# Minibinder design review: a mycobacterial Ryr domain

The binder covers a largely helical surface of a ryanodine receptor Ryr domain-containing protein from Mycobacteriaceae. This surface includes an alanine-rich stretch, a cluster of aromatic side chains and a run of acidic residues, with lysines in the adjoining loops.

Target sequence: MWSGPVEPIAQAIHERWRSAQIAAGKPAPSWQELDESRRESSRDQARDIPAKLRAVGCDIAPLDRTRANDFAFADEEVERLASAEHARWVRERTADGWTPGDKDAARKTTPYLVPFEELPAEIADYDRDAVREIPRLLASVGLRVVRGRTPTLAP

The starting design is an 83-residue minibinder with four helices.

Starting sequence: MTLEEAERLFAEVMGEDAPALYEFMVEALEKGGGSLSPETRERVRERFRDAARRRGRPDLSEEELDALFRYARRIALGAILND

Here is the predicted structure of the unmutated complex.
């Protein structure tokens, strides 16, 4: 099993979010400026990527600079992994004390603690987009997605 | 269209109009419970066309409008869901 460094992947997740916020004219903290709970949120997302890939018969390998890196998930794979990503987010929020309710960060309430199938279309599409970006996210840290690898049995 | 291509297109089309569109998208998504009405979606597309015309790009294709919309939605939802 490829266990890759969680920290670089988590930092890349944060930096992609930060770049988007800055492009929209919003300040966003650097990785070093985050408190530990915010860094742990990105680490949780990063740690789940290998499990997602294995669920669809994929794995992680070092980026091969001699070949094009054009991996894309099939649509049915995207649906399955988007559902898994939403479930991960729900578990994370619940563990951090969030409960159902109108969006209010100070009270830790959000209307999206529902099954993936009950999400509004735009929210479900956000999860699909996150899944589709996994190959490029991994490429930014020198990794790539591969198909058909069988994990080595544990020693 | 790749996310990187969409990001470049968004910066080129929106320029200094990006913060206002972002605020509009966040407010609309929150008031709509995570959904956008057809009227609101068309108002967003009109904002892209207006900004593009100001920057010498009067004829965005449907593919370009869709990419811009998805990218703007992604930014707004990133704030709503992860901030």
């Amino acid at each position: 099993m490829w266990s890759g460094p969680v920290e670089p992947i988590a930092q890349a997740i944060h930096e992609r979010w930060r770049s988007a916020q800055i492009a929209a004219g919003k300040p966003a903290p650097s990785w070093q400026e985050l408190d530990e709970s915010r860094r742990e949120s990105s680490r949780d997302q990063a740690r789940d990527i290998p499990a997602k890939l294995r669920a669809v018969g994929c794995d992680i390998a070092p980026l091969d600079r001699t070949r094009a890196n054009d991996f894309a998930f099939a649509d049915e794979e995207v649906e399955r992994l988007a559902s898994a990503e939403h479930a991960r987010w729900v578990r994370e929020r619940t563990a951090d004390g969030w409960t159902p309710g109108d969006k209010d960060a100070a009270r830790k309430t959000t209307p999206y603690l529902v099954p993936f199938e009950e999400l509004p279309a735009e929210i479900a599409d956000y999860d699909r987009d996150a899944v589709r970006e996994i190959p490029r996210l991994l490429a930014s840290v020198g990794l790539r997605v591969v198909r058909g690898r069988t994990p080595t049995l544990a020693p | 269209m790749t996310l990187e291509e969409a990001e470049r297109l968004f910066a080129e089309v929106m320029g200094e109009d990006a913060p206002a569109l972002y605020e509009f998208m966040v407010e609309a998504l929150e008031k709509g419970g995570g959904s956008l009405s057809p009227e609101t979606r068309e108002r967003v597309r009109e904002r892209f066309r207006d900004a593009a015309r100001r920057r010498g790009r009067p004829d965005l294709s449907e593919e370009e409008l869709d990419a811009l919309f998805r990218y703007a939605r992604r930014i707004a939802l990133g704030a709503i869901l992860n901030d």

All effects on binding are estimated from computed structures, and neither the effects nor the structures have been measured. Each variant is built on and compared with the template, meaning the best design so far. Mutations are always in the binder.

## T2→S

T2→S has no predicted effect on binding. In the N-terminal loop, threonine only grazes target R136, and serine makes no lasting contact. Binder E30 gains a salt bridge to target K103 without evident benefit, and the template stays.

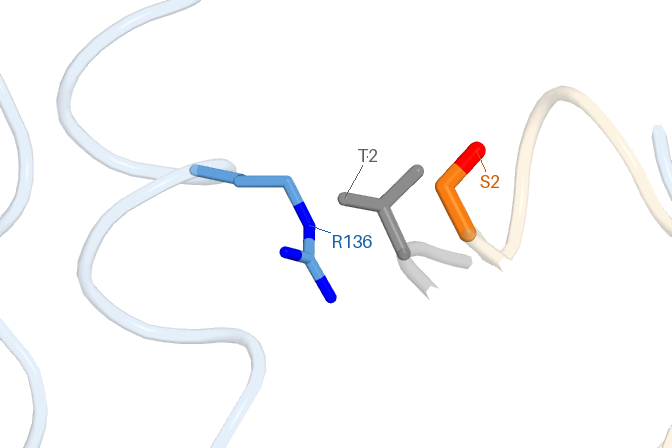
T2→S beside target R136, with the old side chain in gray, the new one in orange and the target in blue. Dashes in these pictures mark polar contacts in a single prediction; the discussion ignores those that don't recur across predictions.

## Y71→F and R74→N

The takeaway for Y71→F with R74→N is that predicted binding improves. Both sit in helix 4. Tyrosine 71 hardly reaches target A20, whereas phenylalanine rests against A20 and A23, whose methyl groups suit a nonpolar ring. Asparagine 74 keeps the contact with target Y126 and removes a positive charge near target R16.

Binder E7 and F10 also settle against the target, although binder I75 and G78 lose backbone hydrogen bonds. Better packing, less repulsion or both may account for the gain. Both mutations enter the template.

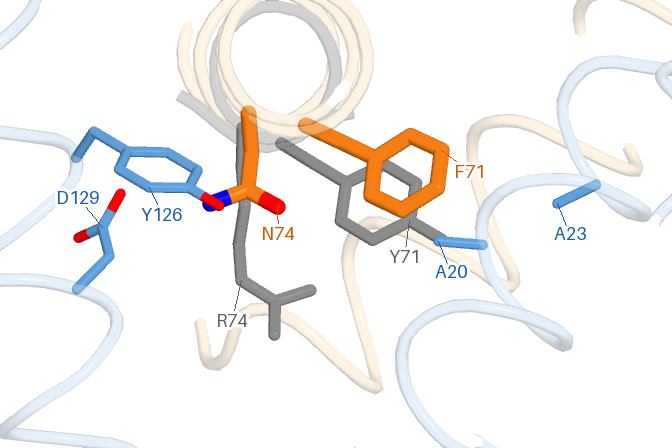
Y71→F and R74→N with target A20, A23, Y126 and D129.

## E7→Y and R70→N

With E7→Y and R70→N, the complex is predicted to form far less readily. In helix 1, tyrosine still touches target S19 and A23 but lacks glutamate's hydrogen bond to S19. In helix 4, asparagine offers nothing in place of arginine's salt bridge to target D129. Either loss could matter, and neither mutation is kept.

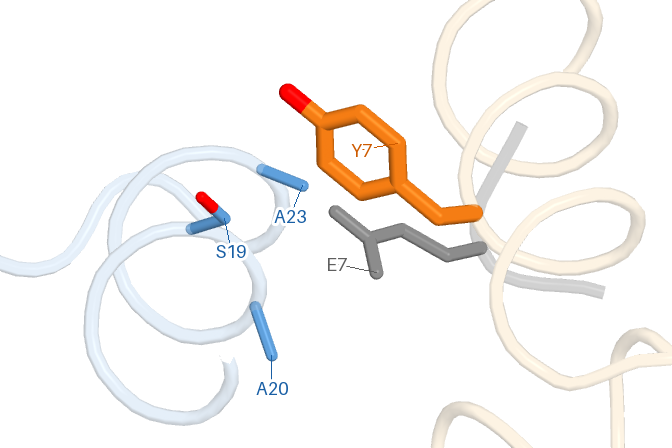
E7→Y with target S19, A20 and A23.

## I75→A

The I75→A variant is expected to gain affinity. Isoleucine in helix 4 lies against target A20 and A24; with alanine, the backbone hydrogen-bonds to target Q21. Binder Y22 and G78 also regain hydrogen bonds to target Q21 and W17, respectively. The smaller side chain plausibly lets the helix seat more closely, and it is carried forward.

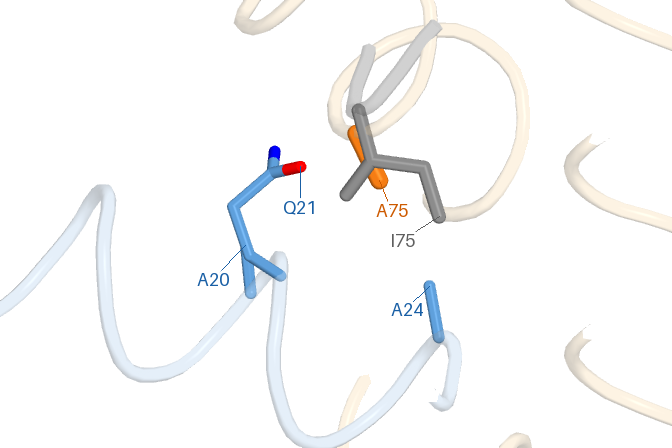
I75→A with target A20, Q21 and A24.

## S61→T

Between the template and the S61→T variant, neither is the better predicted binder. This loop position has no stable contact with the target in either form, so serine stays.

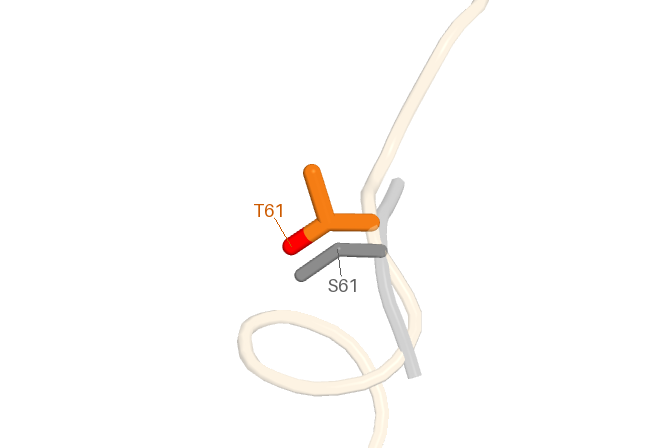
S61→T, with no target residue near enough to be drawn.

## L36→N

For L36→N, the computed verdict is an impaired binder. The loop leucine only brushes target E122, while the variant hydrogen-bonds to it through the backbone of N36 and through S35. However, binder L29 loses its contact with E122, and binder R73 loses a salt bridge to E122 and packing against target D125. These mixed changes do not clearly explain the decline. Leucine is retained.

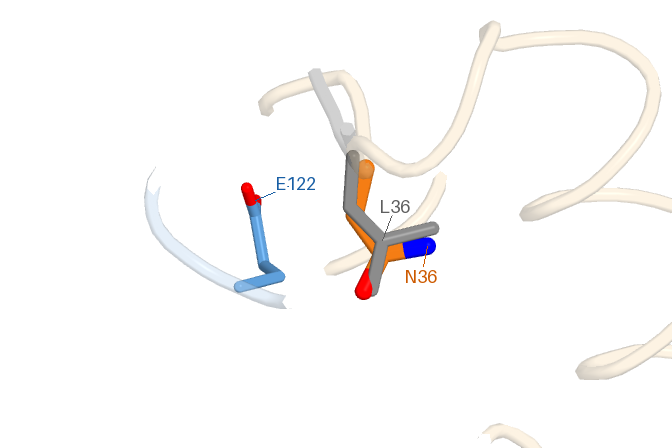
L36→N with target E122.

## L81→H

L81→H is predicted to be unfavorable. Near the end of helix 4, leucine nestles among target W89, Y112 and Y126. Histidine loses the Y112 contact and the backbone hydrogen bond to W89. Its polar ring may fit this aromatic cluster less well while finding no compensating partner. The template is unchanged.

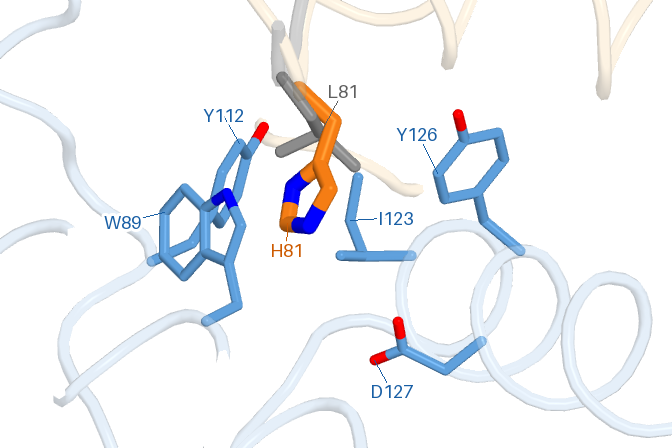
L81→H with target W89, Y112, I123, Y126 and D127.

## F10→I and L77→K

The upshot of F10→I with L77→K is that predicted binding deteriorates sharply. In the template, F10 in helix 1 touches target A23, and L77 in helix 4 lies against target E122, I123 and Y126. The variant cannot be placed reliably on the target, so its contacts are unknown. Burying a charge at position 77 is a plausible cause, but the change at position 10 may contribute. Both are dropped.

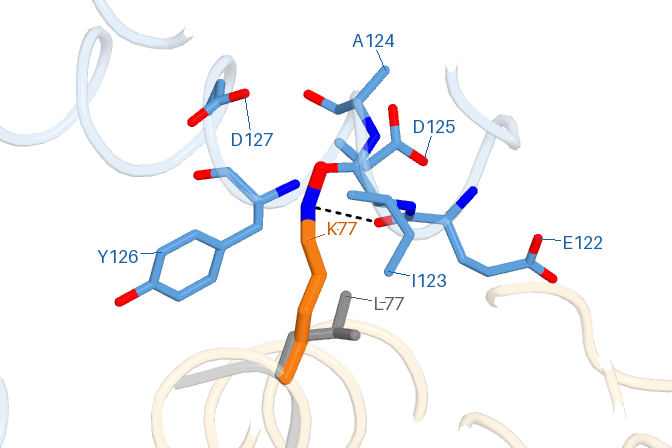
L77→K with target residues E122 through D127.

## S35→Y

After S35→Y, the complex is expected to form as readily as before. The loop serine skims target P120 and E122, and tyrosine leans on P120. Aromatic rings often pair well with proline, but this contact brings no clear advantage and serine stays.

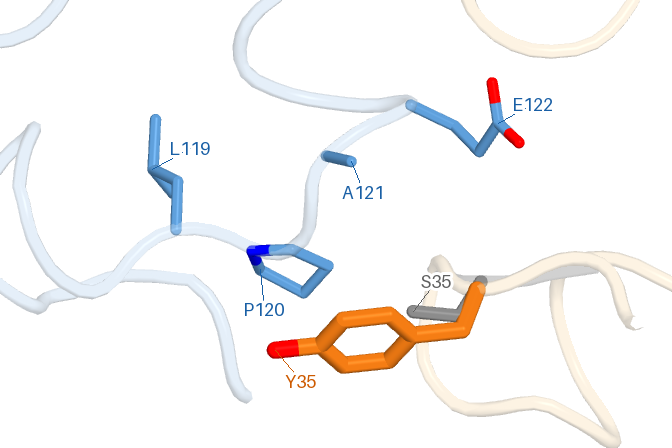
S35→Y with target L119, P120, A121 and E122.

## T2→Q and I80→W

The variant with T2→Q and I80→W is predicted to keep the template's affinity. Glutamine gives up the contact that threonine now makes with target R136. In helix 4, tryptophan preserves isoleucine's packing against target K103, adds a backbone hydrogen bond to it and reaches target Y112. Binder L81 meanwhile loses its hold on target W89, which may offset those gains. Neither mutation is adopted.

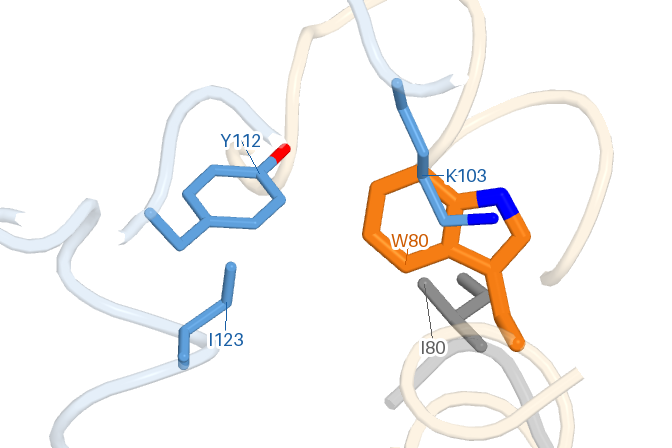
I80→W with target K103, Y112 and I123.

## L3→E and L81→R

Of the template and the variant with L3→E and L81→R, neither is predicted to bind better. In helix 1, L3 touches target D129 and E133; glutamate forms a salt bridge to target R16 but brings a like charge near E133. Arginine 81, like histidine, loses the contact with target Y112 and the hydrogen bond to W89, yet it reaches target D127 for a salt bridge. Either new charge pair might compensate. Both leucines remain.

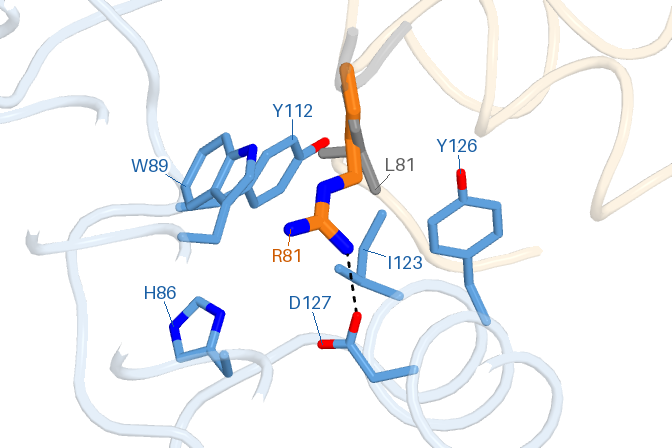
L81→R with target H86, W89, Y112, I123, Y126 and D127.

## Y22→F and L36→Q

For Y22→F with L36→Q, the modelled verdict is an equivalent binder. Removing the hydroxyl in helix 2 costs the hydrogen bond to target Q21, but the ring still covers target A24 and K26. Glutamine 36 meets target E122 more fully than leucine does. The mutations may each be harmless or may cancel, and the template stands.

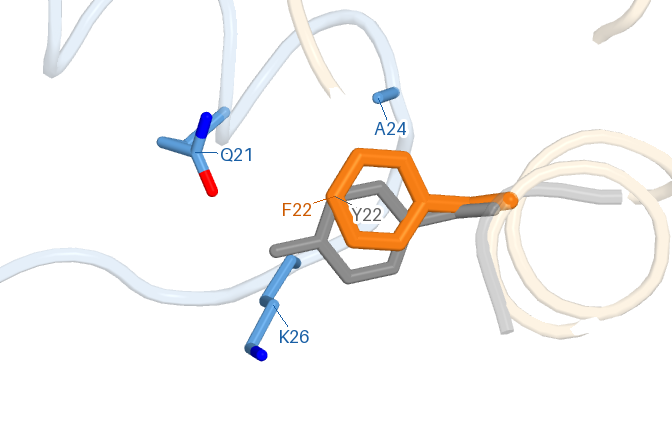
Y22→F with target Q21, A24 and K26.

## F10→Y and L77→F

F10→Y with L77→F is neutral for predicted binding. Tyrosine extends the contact at target A23 to A24, and phenylalanine keeps leucine's partners, target E122, I123 and Y126. This suggests that position 77 can accept another nonpolar side chain. Binder L29 and R73 lose the same contacts as with L36→N, so those losses need not be decisive. Neither mutation is kept.

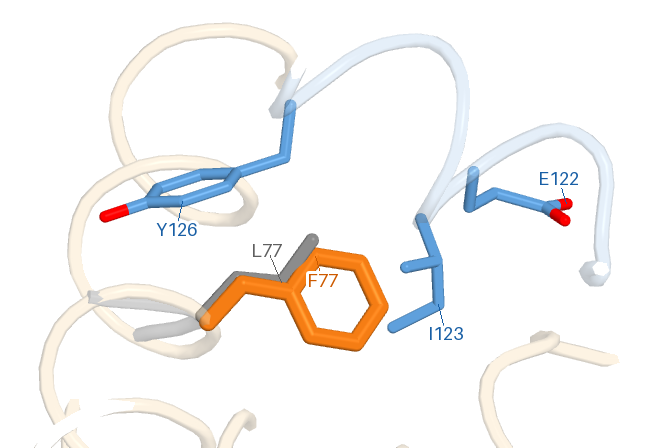
L77→F with target E122, I123 and Y126.

## A11→I and E23→D

The takeaway for A11→I with E23→D is that modelled binding improves. Alanine in helix 1 has no persistent contact, while isoleucine reaches target A23. In helix 2, aspartate keeps glutamate's salt bridge to target K26, though it no longer packs against that lysine. The added nonpolar contact is a plausible source of the gain, but the two effects cannot be separated. Both join the template.

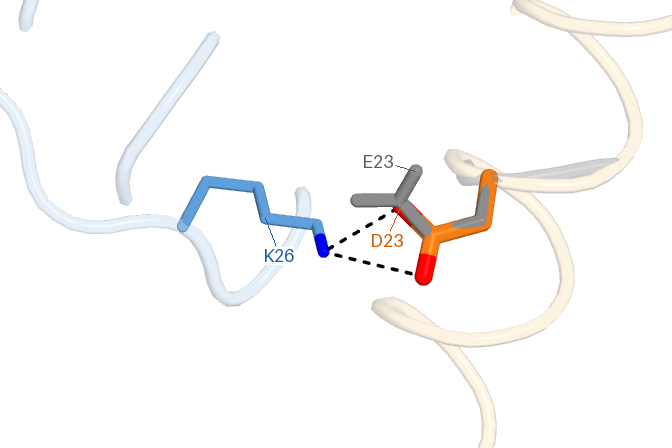
E23→D with target K26.

## L3→G and I11→F

With L3→G and I11→F, the complex is predicted to form about as readily. Glycine trades leucine's packing against target D129 and E133 for a backbone hydrogen bond to E133. Phenylalanine touches target A23 as isoleucine does. Both positions appear adaptable, and the template is retained.

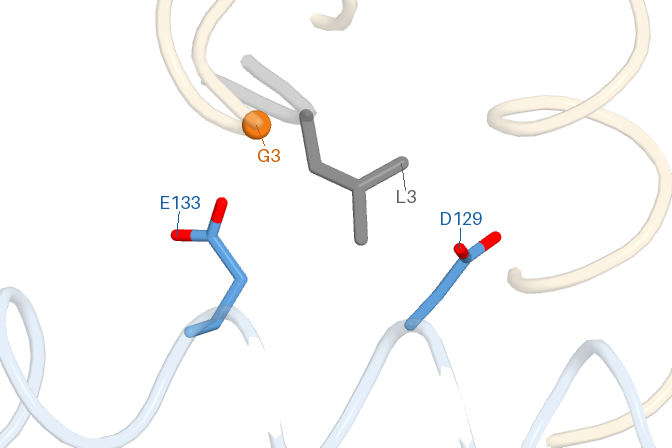
L3→G with target D129 and E133.

## E7→W and L77→F

The variant with E7→W and L77→F is expected to lose a great deal of affinity. Tryptophan lacks glutamate's hydrogen bond to target S19 and makes only glancing contact with S19 and A23. Phenylalanine again keeps leucine's partners, while binder N82 loses its hydrogen bond to target Y126.

Because L77→F is tolerated alongside F10→Y, and both variants with an aromatic residue at position 7 fare badly, E7→W is the likelier cause, though it is not tested alone. Both mutations are discarded.

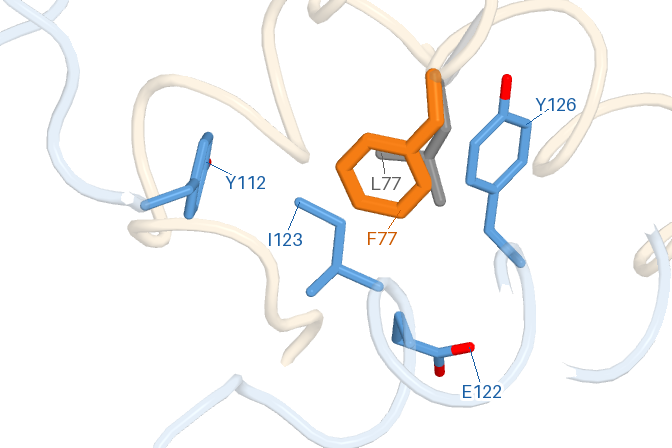
L77→F with target Y112, E122, I123 and Y126.

## The resulting design

The best design carries A11→I, E23→D, Y71→F, R74→N and I75→A. It is predicted to bind far better than the starting design, and its interface is modelled with confidence.

Final sequence: MTLEEAERLFIEVMGEDAPALYDFMVEALEKGGGSLSPETRERVRERFRDAARRRGRPDLSEEELDALFRFARNAALGAILND

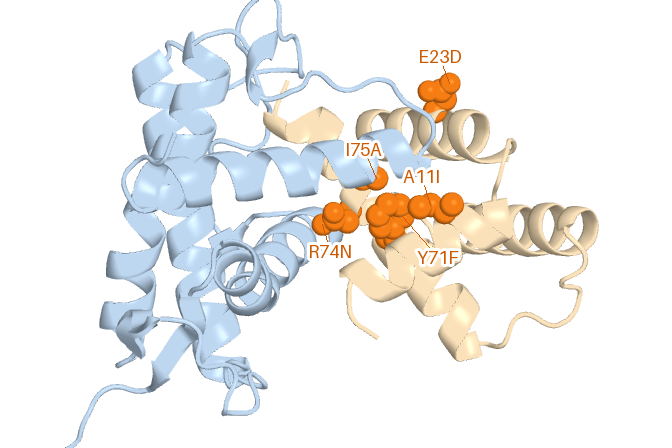
The final complex, with the target in pale blue, the binder in pale orange and side chains that differ from the start as orange spheres.

## What this target wants from a binder

The predictions favor an interface centered on binder helix 4. Facing the target's alanine-rich stretch, they favor a small residue at position 75 and a nonpolar ring at 71, the latter tested together with a neutral residue at 74. Nonpolar side chains at 77 and 81 suit the surface around target Y126, while arginines at 70 and 73 pair with target D129 and D125.

In the supporting helices, the favored design has glutamate at 7 hydrogen-bonding to target S19, hydrophobic residues at 10 and 11 over target A23, and an acidic residue at 23 opposite target K26.

The predictions argue against histidine at 81 and asparagine at 36. They also warn against aromatics at 7, lysine at 77 and losing the arginine at 70, although that evidence comes only from paired mutations. Extra bulk at 35 or 80 adds contacts without a predicted gain in the variants tried.